Antibody recognition of a phage envelope protein

Target, a phage envelope protein from bacteria: MFTVDQIEQAHSKVKSGADFPKYIAEIRQMGVTAFEIWVKDGHTIYFGEDGFQAKSLPQYDALVINDECDRKRFIHYLKIHQQGQTDFYTFCYHCAETGIEKWFVSLDDMLCFYFDKASIEVLEERIPH

Starting antibody Fv: VH: QVQLVQSGAEVKKPGSSVKVSCKASGYDVDDLSIHWVRQAPGQGLEWMGWIDFEYGDSQYNEKFKGRVTITADKSTSTAYMELSSLRSEDTAVYYCARAERGLFYWGQGTTVTVSS VL: DIQMTQSPSSLSASVGDRVTITCKASQNIYSKLAWYQQKPGKAPKSLISSASTLQSGVPSRFSGSGSGTDFTLTISSLQPEDFATYFCQQYSRLPYTFGQGTKVEIK

Predicted structure:
């Protein structure tokens, strides 16, 4: 249905925060219903209808995810990342350090969920719109 | 917002070390992270490293790794950058800065001169 | 590391002129680009974030555009107080890197 190249091409058109809703609308029209980012290597799995998936390439050499989750420390690292103080790799490194294995974005619900290695939800937040 | 005030100018000999301080003040210090950037005379800006005050996590530009140590003291809201094994090419203005939404808000700068 | 290349390195213009400065990234930085103004002996001052978002208190004659690898700072009508050096900076990935700077001189 859709390809990672199509999604990345749509993402490359985002010039400012004002373009984010347009990007979301565009990938939803391609059939993307959700996606998740895996902290181990930064790859993304994009989900569509009827179990369709597309997987991106790894973005970095594998990180070791801490077996123990530190929710308080993770929330701090997430906050400074959302403030623009850290780049994507640094945020993923902080996720690994605090025991976060992945985060999942539901485009239908506009919610983001963060999970530890036991697949336990650590944090849920609304995606800014 | 956060005001950043740096220590005064320094003159150092090659092979020595310098430690520059950056004191933050303002109501948002609980989420404080400080970046260090330098500028040699007539040249561009170089990012040196970064530290998180709350947990002391830091990252360094590979160019300076092994010579730079960035520390923070949350109780005094002060960050420090120490550069060792100084060379003449380390002569520069050293800035601390806070990033917010991808922008740096800069301290006044500290001139470090390395000469015999 | 992501290399940032500015052009020109310097330019001379008259008050009222339109000035354009370009910045090219060695790889895709999306819109994670900032522009700074620096006057002699002063710290850099923030002008633009996210390639095109003008900071509070910055005159509307300044604008930014671009995404991906090619970015532009424009001063629509140069004023005497705009005599300065301008830098671009990417914040897509550490180490954050800066362009070499563009010195704007008024004739």
């Amino acid at each position: 249905m859709f390809t990672v190249d199509q999604i990345e091409q749509a993402h490359s058109k985002v010039k400012s925060g004002a373009d984010f809703p347009k990007y979301i609308a565009e990938i939803r029209q391609m059939g993307v219903t959700a996606f998740e980012i895996w902290v181990k290597d930064g790859h993304t799995i994009y989900f569509g209808e009827d179990g369709f998936q597309a997987k991106s390439l790894p973005q970095y050499d594998a990180l070791v995810i801490n077996d123990e989750c530190d929710r308080k420390r993770f929330i701090h690292y997430l906050k400074i990342h959302q403030q623009g103080q850290t780049d994507f790799y640094t945020f993923c490194y902080h996720c690994a350090e605090t025991g976060i294995e992945k985060w999942f974005v539901s485009l239908d619900d506009m919610l983001c969920f963060y999970f530890d290695k036991a697949s336990i939800e650590v944090l849920e937040e609304r995606i800014p719109h | 917002q956060v005001q950043l005030v740096q220590s005064g100018a320094e003159v150092k000999k090659p092979g020595s070390s310098v430690k520059v301080s950056c004191k933050a003040s303002g109501y948002d210090v609980d989420d404080l992270s400080i970046h260090w950037v330098r500028q040699a005379p007539g040249q561009g800006l170089e990012w040196m490293g970064w530290i998180d005050f709350e947990y002391g996590d830091s990252q360094y530009n590979e160019k300076f790794k092994g010579r730079v140590t960035i520390t923070a003291d949350k109780s005094t809201s002060t960050a420090y950058m120490e550069l060792s094994s100084l060379r003449s090419e380390d002569t520069a203005v050293y800035y601390c800065a806070r990033a917010e939404r991808g922008l740096f808000y800069w301290g006044q700068g500290t001139t470090v001169t390395v000469s015999s | 590391d992501i290399q940032m290349t500015q052009s020109p390195s310097s330019l001379s213009a008259s008050v009222g002129d339109r000035v354009t400065i370009t910045c090219k990234a060695s790889q895709n930085i999306y819109s994670k680009l900032a522009w700074y103004q620096q006057k002699p002996g002063k710290a850099p001052k923030s002008l633009i974030s996210s390639a095109s978002t003008l900071q509070s208190g910055v005159p509307s004659r300044f604008s930014g555009s671009g995404s991906g690898t090619d970015f532009t700072l424009t001063i629509s009508s140069l004023q005497p107080e705009d005599f300065a050096t301008y830098f671009c900076q990417q914040y897509s990935r550490l180490p954050y890197t800066f362009g070499q700077g563009t010195k704007v001189e008024i004739k």

The site is largely helical, spanning Lys72 to Glu97, with a loop from Gly84 to Asp87 in its middle and a separate segment around Lys15. Antibody residues carry H: for the heavy chain or L: for the light chain, numbered sequentially along each, and target residues have no prefix. All structures and binding outcomes here are predictions from modelled interfaces, not measurements.

1. The first design changes H:leucine 32 to isoleucine in CDR-H1 and L:tyrosine 91 to phenylalanine in CDR-L3. Neither original residue holds a steady contact with the target. The pair outperforms the start in silico and becomes the running best. H:Ile32 only grazes Gln85, and L:Phe91 brushes Asp87, contacts too faint to explain the gain.

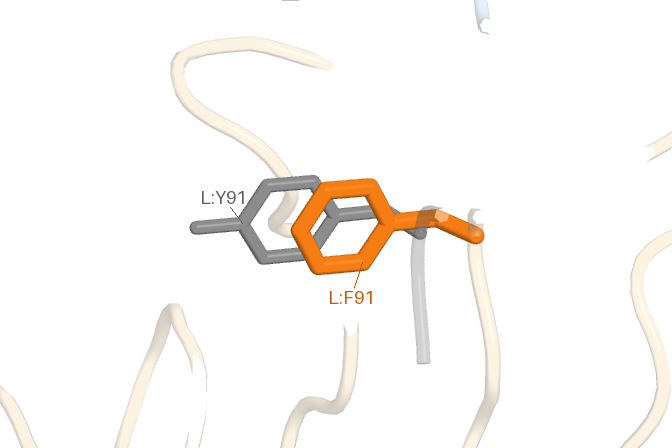
L:tyrosine 91 to phenylalanine is shown with the old side chain gray and the new one orange, while target residues, blue in close-ups, are too distant to appear. Each close-up shows one of several predicted models, with close polar atoms joined by dashes; the discussion ignores those that don't recur across predictions.

2. In CDR-L3, L:leucine 94 changes to proline, at a position whose backbone hydrogen-bonds to Asp87. This design is expected to be a stronger binder and is carried forward. Proline gives up the bond and lightly touches Asp87, Tyr89 and Thr90. Its ring may compensate by holding the loop in a suitable shape.

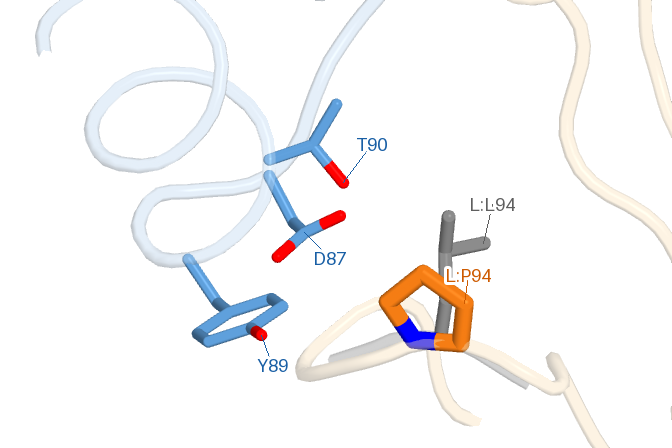
L:leucine 94 to proline is shown with Asp87, Tyr89 and Thr90.

3. H:aspartate 31 to asparagine is paired with L:tyrosine 96 to phenylalanine. The CDR-H1 aspartate lies against Lys79 in a salt bridge and bonds to Gln85 through its backbone, while the CDR-L3 tyrosine hydrogen-bonds to Asp87. In silico, the design underperforms the running best and is dropped. Asparagine gains a hydrogen bond to His76 but loses the salt bridge, phenylalanine meets Asp87 without a hydroxyl to bond it, and L:Ser50 loses its bond to the Lys15 backbone. Any of these polar losses could be responsible.

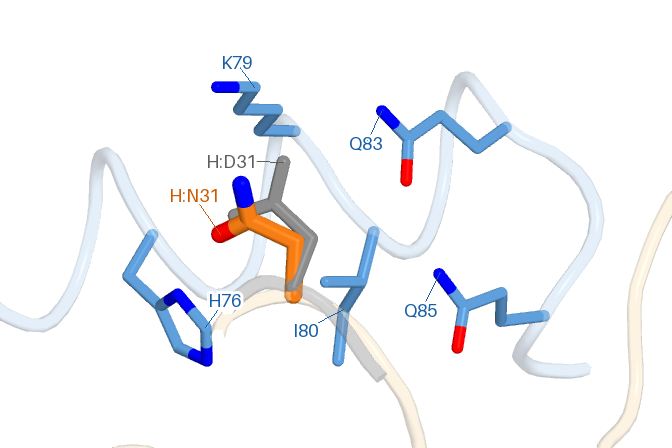
H:aspartate 31 to asparagine is shown with His76, Lys79 and Gln85.

4. H:aspartate 31 to tryptophan again replaces the partner of Lys79, now alongside H:aspartate 57 to glutamine. In CDR-H2, H:Asp57 hydrogen-bonds to His94 and sits near the like charge of Glu97. A weaker binder is expected, and neither change is kept. Glutamine preserves the His94 bond, while tryptophan rests on Lys79 without pairing with its charge. The missing salt bridge is a plausible cause, although the L:Ser50 bond also disappears again.

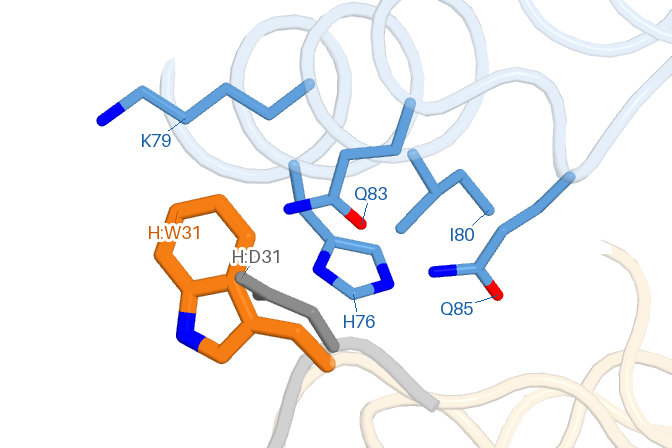
H:aspartate 31 to tryptophan is shown with His76, Lys79 and Gln85.

5. This design combines L:serine 31 to aspartate with the reversal of L:phenylalanine 91 to tyrosine. The CDR-L1 serine skims Ser12, Val14 and Lys15, and the phenylalanine now rests against Gln85 and Thr86. The combination underperforms in silico and is set aside. Aspartate forms no salt bridge with Lys15, tyrosine merely grazes Asp87, and the L:Ser50 bond is lost. The added hydroxyl may displace the ring from its packing position, though its effect is not isolated.

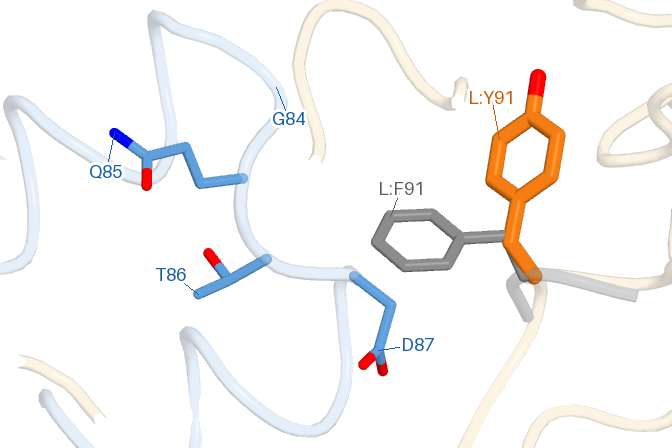
L:phenylalanine 91 to tyrosine is shown with the loop from Gly84 to Asp87.

6. A single change, H:aspartate 57 to leucine, replaces the side chain that hydrogen-bonds to His94 near Glu97. The result is expected to be a weaker binder, so aspartate stays. Leucine lies against Tyr77 and His94, and H:Tyr55 also reaches Tyr77. Here the new packing apparently fails to repay the lost hydrogen bond.

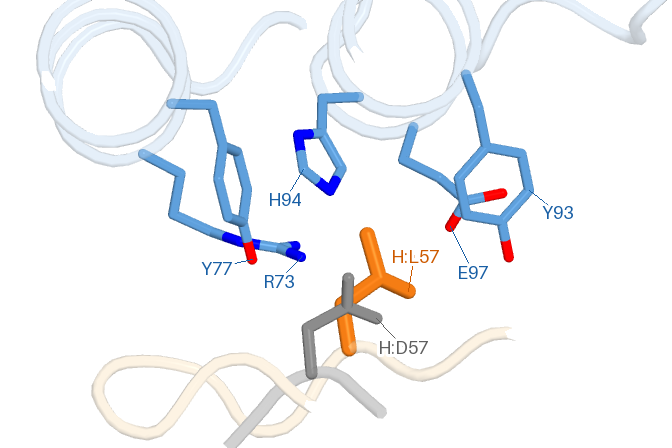
H:aspartate 57 to leucine is shown with Tyr77, Tyr93, His94 and Glu97.

7. H:serine 33 to leucine accompanies L:arginine 93 to tyrosine. The CDR-H1 serine bonds to Gln85 through both backbone and side chain, and the CDR-L3 arginine leans on Tyr89. Together they outperform the running best in silico, and both are kept. Leucine retains the backbone bond and reaches Ile80, while tyrosine stays against Tyr89. Nearby, H:Asp31 gains a hydrogen bond to His76, H:Asp52 gains one to Tyr77, and H:Trp50 meets Thr90, but H:Asp57 loses its bond to His94. Covering nonpolar Ile80 and pairing two aromatic rings may both help.

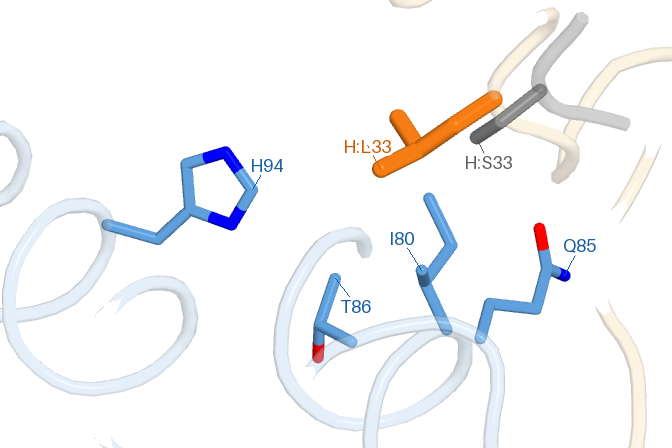
H:serine 33 to leucine is shown with Ile80, Gln85, Thr86 and His94.

8. H:aspartate 28 to glutamine alters a CDR-H1 residue that only brushes Lys79. Predicted binding is essentially unchanged, and the running best stands. Glutamine makes the same glancing contact, suggesting that this charge matters little in this setting.

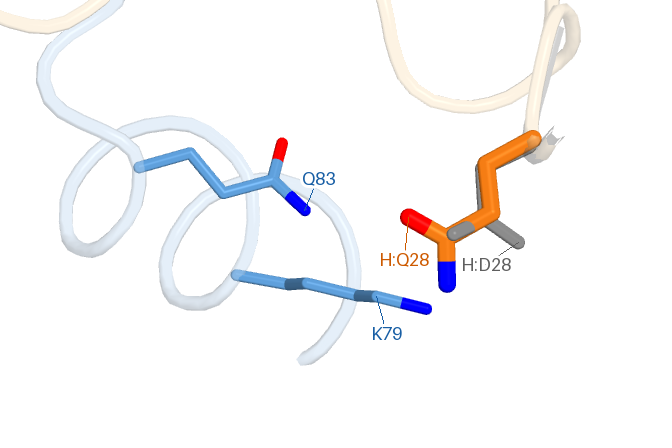
H:aspartate 28 to glutamine is shown with Lys79 and Gln83.

9. H:aspartate 28 to glutamate, at that same position by Lys79, comes with H:tyrosine 55 to arginine in CDR-H2, where the ring lies against Arg73 and His76. The design underperforms in silico and is discarded. Glutamate has no lasting contact. Arginine forms a salt bridge with Asp70 but leaves His76 and sits against positively charged Arg73. H:Asp57 gains bonds to Arg73 and Tyr77, while H:Trp50 leaves Thr90. Repulsion and lost packing may outweigh the new polar contacts.

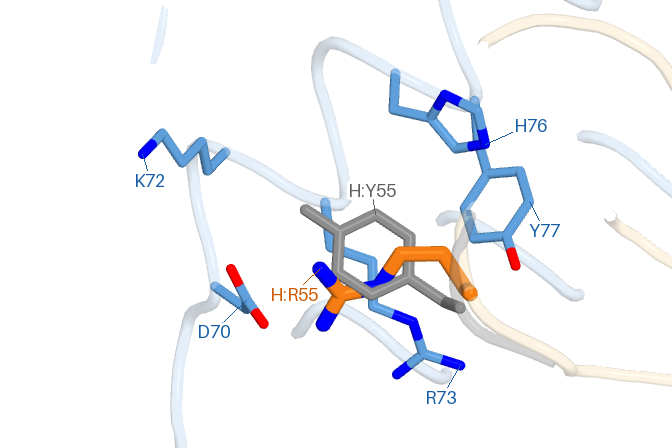
H:tyrosine 55 to arginine is shown with Asp70, Arg73 and His76.

10. H:arginine 101 to aspartate is joined by L:proline 94 to leucine. The CDR-H3 arginine makes backbone-to-backbone hydrogen bonds with Gln83 and Gly84, and the proline now rests on Tyr89. A far weaker binder is expected, so neither is retained. Both H:Asp101 and H:Gly102 lack the earlier bonds to Gly84, and H:Asp52 leaves Tyr77, although the L:Leu94 backbone bonds to Asp87 and H:Asp57 regains His94. Disturbed backbone pairing probably adds to the cost of removing the proline favored in design 2.

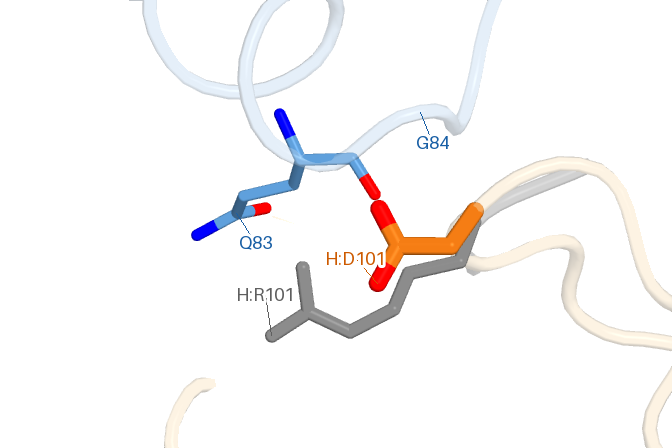
H:arginine 101 to aspartate is shown with Gln83 and Gly84.

11. H:leucine 33 to isoleucine and L:tyrosine 93 to aspartate replace the residues covering Ile80 and Tyr89, respectively. In silico this pair underperforms, leaving the running best in place. Isoleucine keeps the Ile80 and Gln85 contacts, whereas aspartate abandons Tyr89 and brings a negative charge near Asp87. H:Asp52 again leaves Tyr77 as H:Asp57 regains His94. Trading aromatic contact for repulsion is a likely cost, though the branching of isoleucine may also matter.

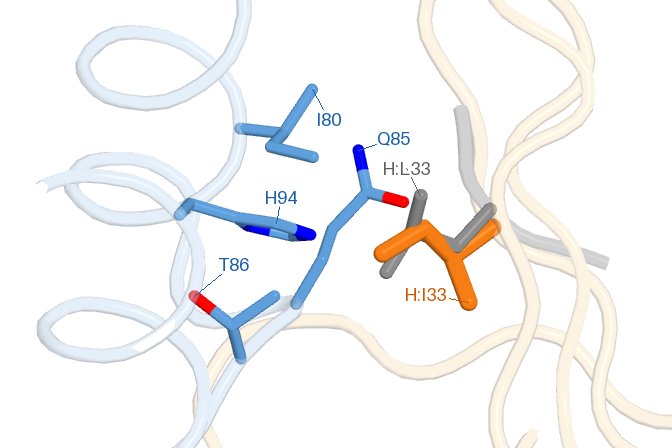
H:leucine 33 to isoleucine is shown with Ile80, Gln85, Thr86 and His94.

12. H:aspartate 57 to leucine returns alone, with the aspartate still near Glu97 but no longer bonded to His94. The design is expected to be a stronger binder and becomes the running best. Leucine settles against the target's Tyr93 and Glu97, and H:Leu33 gains contact with His94. The contrast with design 6 probably arises because the change now relieves repulsion and adds packing without sacrificing a hydrogen bond.

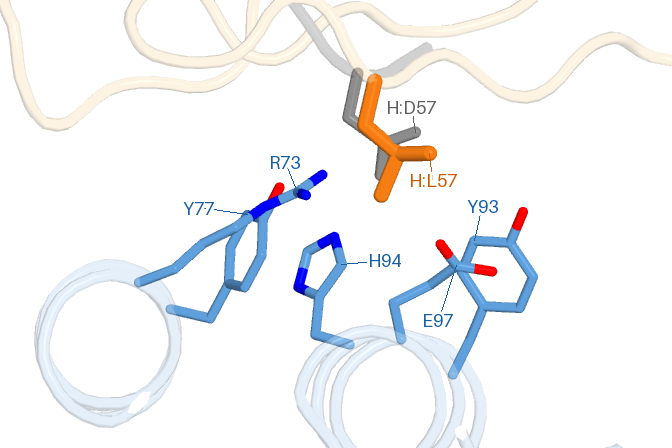
H:aspartate 57 to leucine is shown with Tyr77, Tyr93, His94 and Glu97.

13. H:aspartate 52 to isoleucine replaces a CDR-H2 residue that nestles against His76 and Tyr77 and hydrogen-bonds to both. It underperforms in silico by a wide margin and is rejected. Isoleucine touches Tyr77 and Ile80 but supplies neither bond. H:Leu33 loses Ile80 and His94, and H:Asp28 loses a salt bridge it has by now formed with Lys79. Despite new contacts from H:Asp30 to His76 and H:Leu57 to Tyr77, this spot appears to need a small hydrogen-bond acceptor that leaves room for its neighbors.

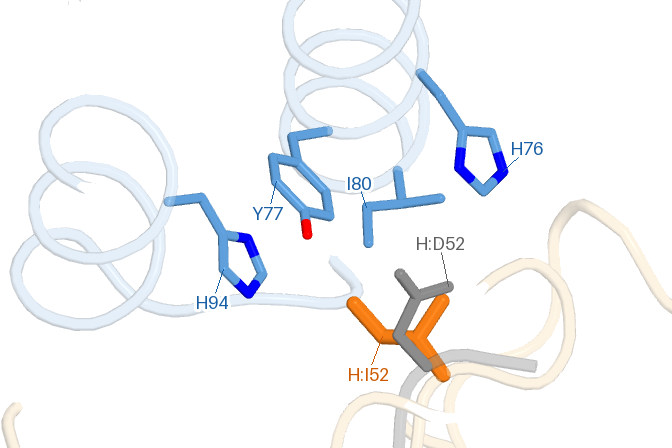
H:aspartate 52 to isoleucine is shown with His76, Tyr77, Ile80 and His94.

14. H:leucine 57 to arginine is combined with L:serine 31 to glutamate. The leucine lies against the target's Tyr93 and Glu97, and the serine against Lys15. The expectation is a weaker binder, and both changes are dropped. Arginine forms a salt bridge with Glu97 but approaches Arg73, glutamate touches Lys15 without a salt bridge, and H:Leu33 loses His94. Lying between opposite charges, H:57 may be an awkward place for a charge of either sign.

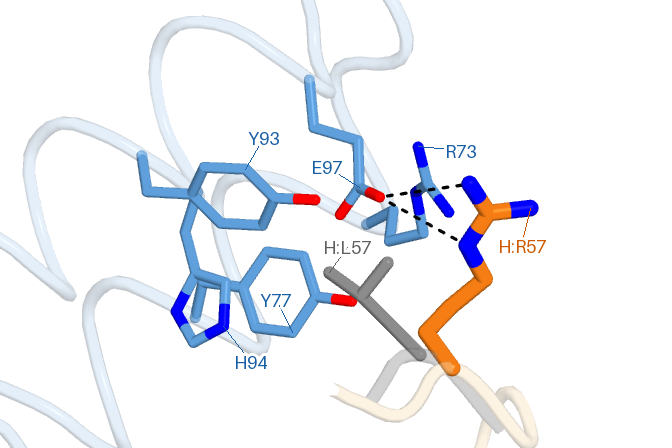
H:leucine 57 to arginine is shown with Arg73, Tyr93, His94 and Glu97.

The overall best is design 12: VH: QVQLVQSGAEVKKPGSSVKVSCKASGYDVDDILIHWVRQAPGQGLEWMGWIDFEYGLSQYNEKFKGRVTITADKSTSTAYMELSSLRSEDTAVYYCARAERGLFYWGQGTTVTVSS VL: DIQMTQSPSSLSASVGDRVTITCKASQNIYSKLAWYQQKPGKAPKSLISSASTLQSGVPSRFSGSGSGTDFTLTISSLQPEDFATYFCQQFSYPPYTFGQGTKVEIK

It carries H:Ile32, H:Leu33, H:Leu57, L:Phe91, L:Tyr93 and L:Pro94. Its interface is modelled with confidence, and it is expected to be a far stronger binder than the start.

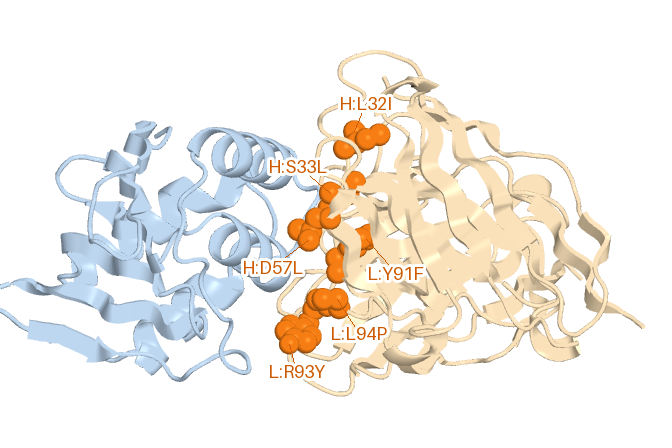
The whole final complex is shown with the target pale blue, the antibody pale orange and the side chains that differ from the start as orange spheres.

Against this target, the predictions favor polar anchors with nonpolar packing around them. The clearest anchor is H:Asp52, bonded to His76 and Tyr77. Paired changes also suggest preserving H:Asp31 at Lys79, the L:Tyr96 hydroxyl at Asp87, and the backbone pairing of H:Arg101 and H:Gly102 along Gln83 and Gly84.

For packing, single changes support proline at L:94 and leucine at H:57, the latter only after design 7 reshapes the nearby contacts. Leucine at H:33 over Ile80, phenylalanine at L:91, and tyrosines at H:55 and L:93 are supported only by paired changes. The predictions disfavor trading an established hydrogen bond or salt bridge for hydrophobic bulk, and no design is favored that adds positive charge beside Arg73, negative charge beside Asp87, or an acid at L:31 opposite Lys15.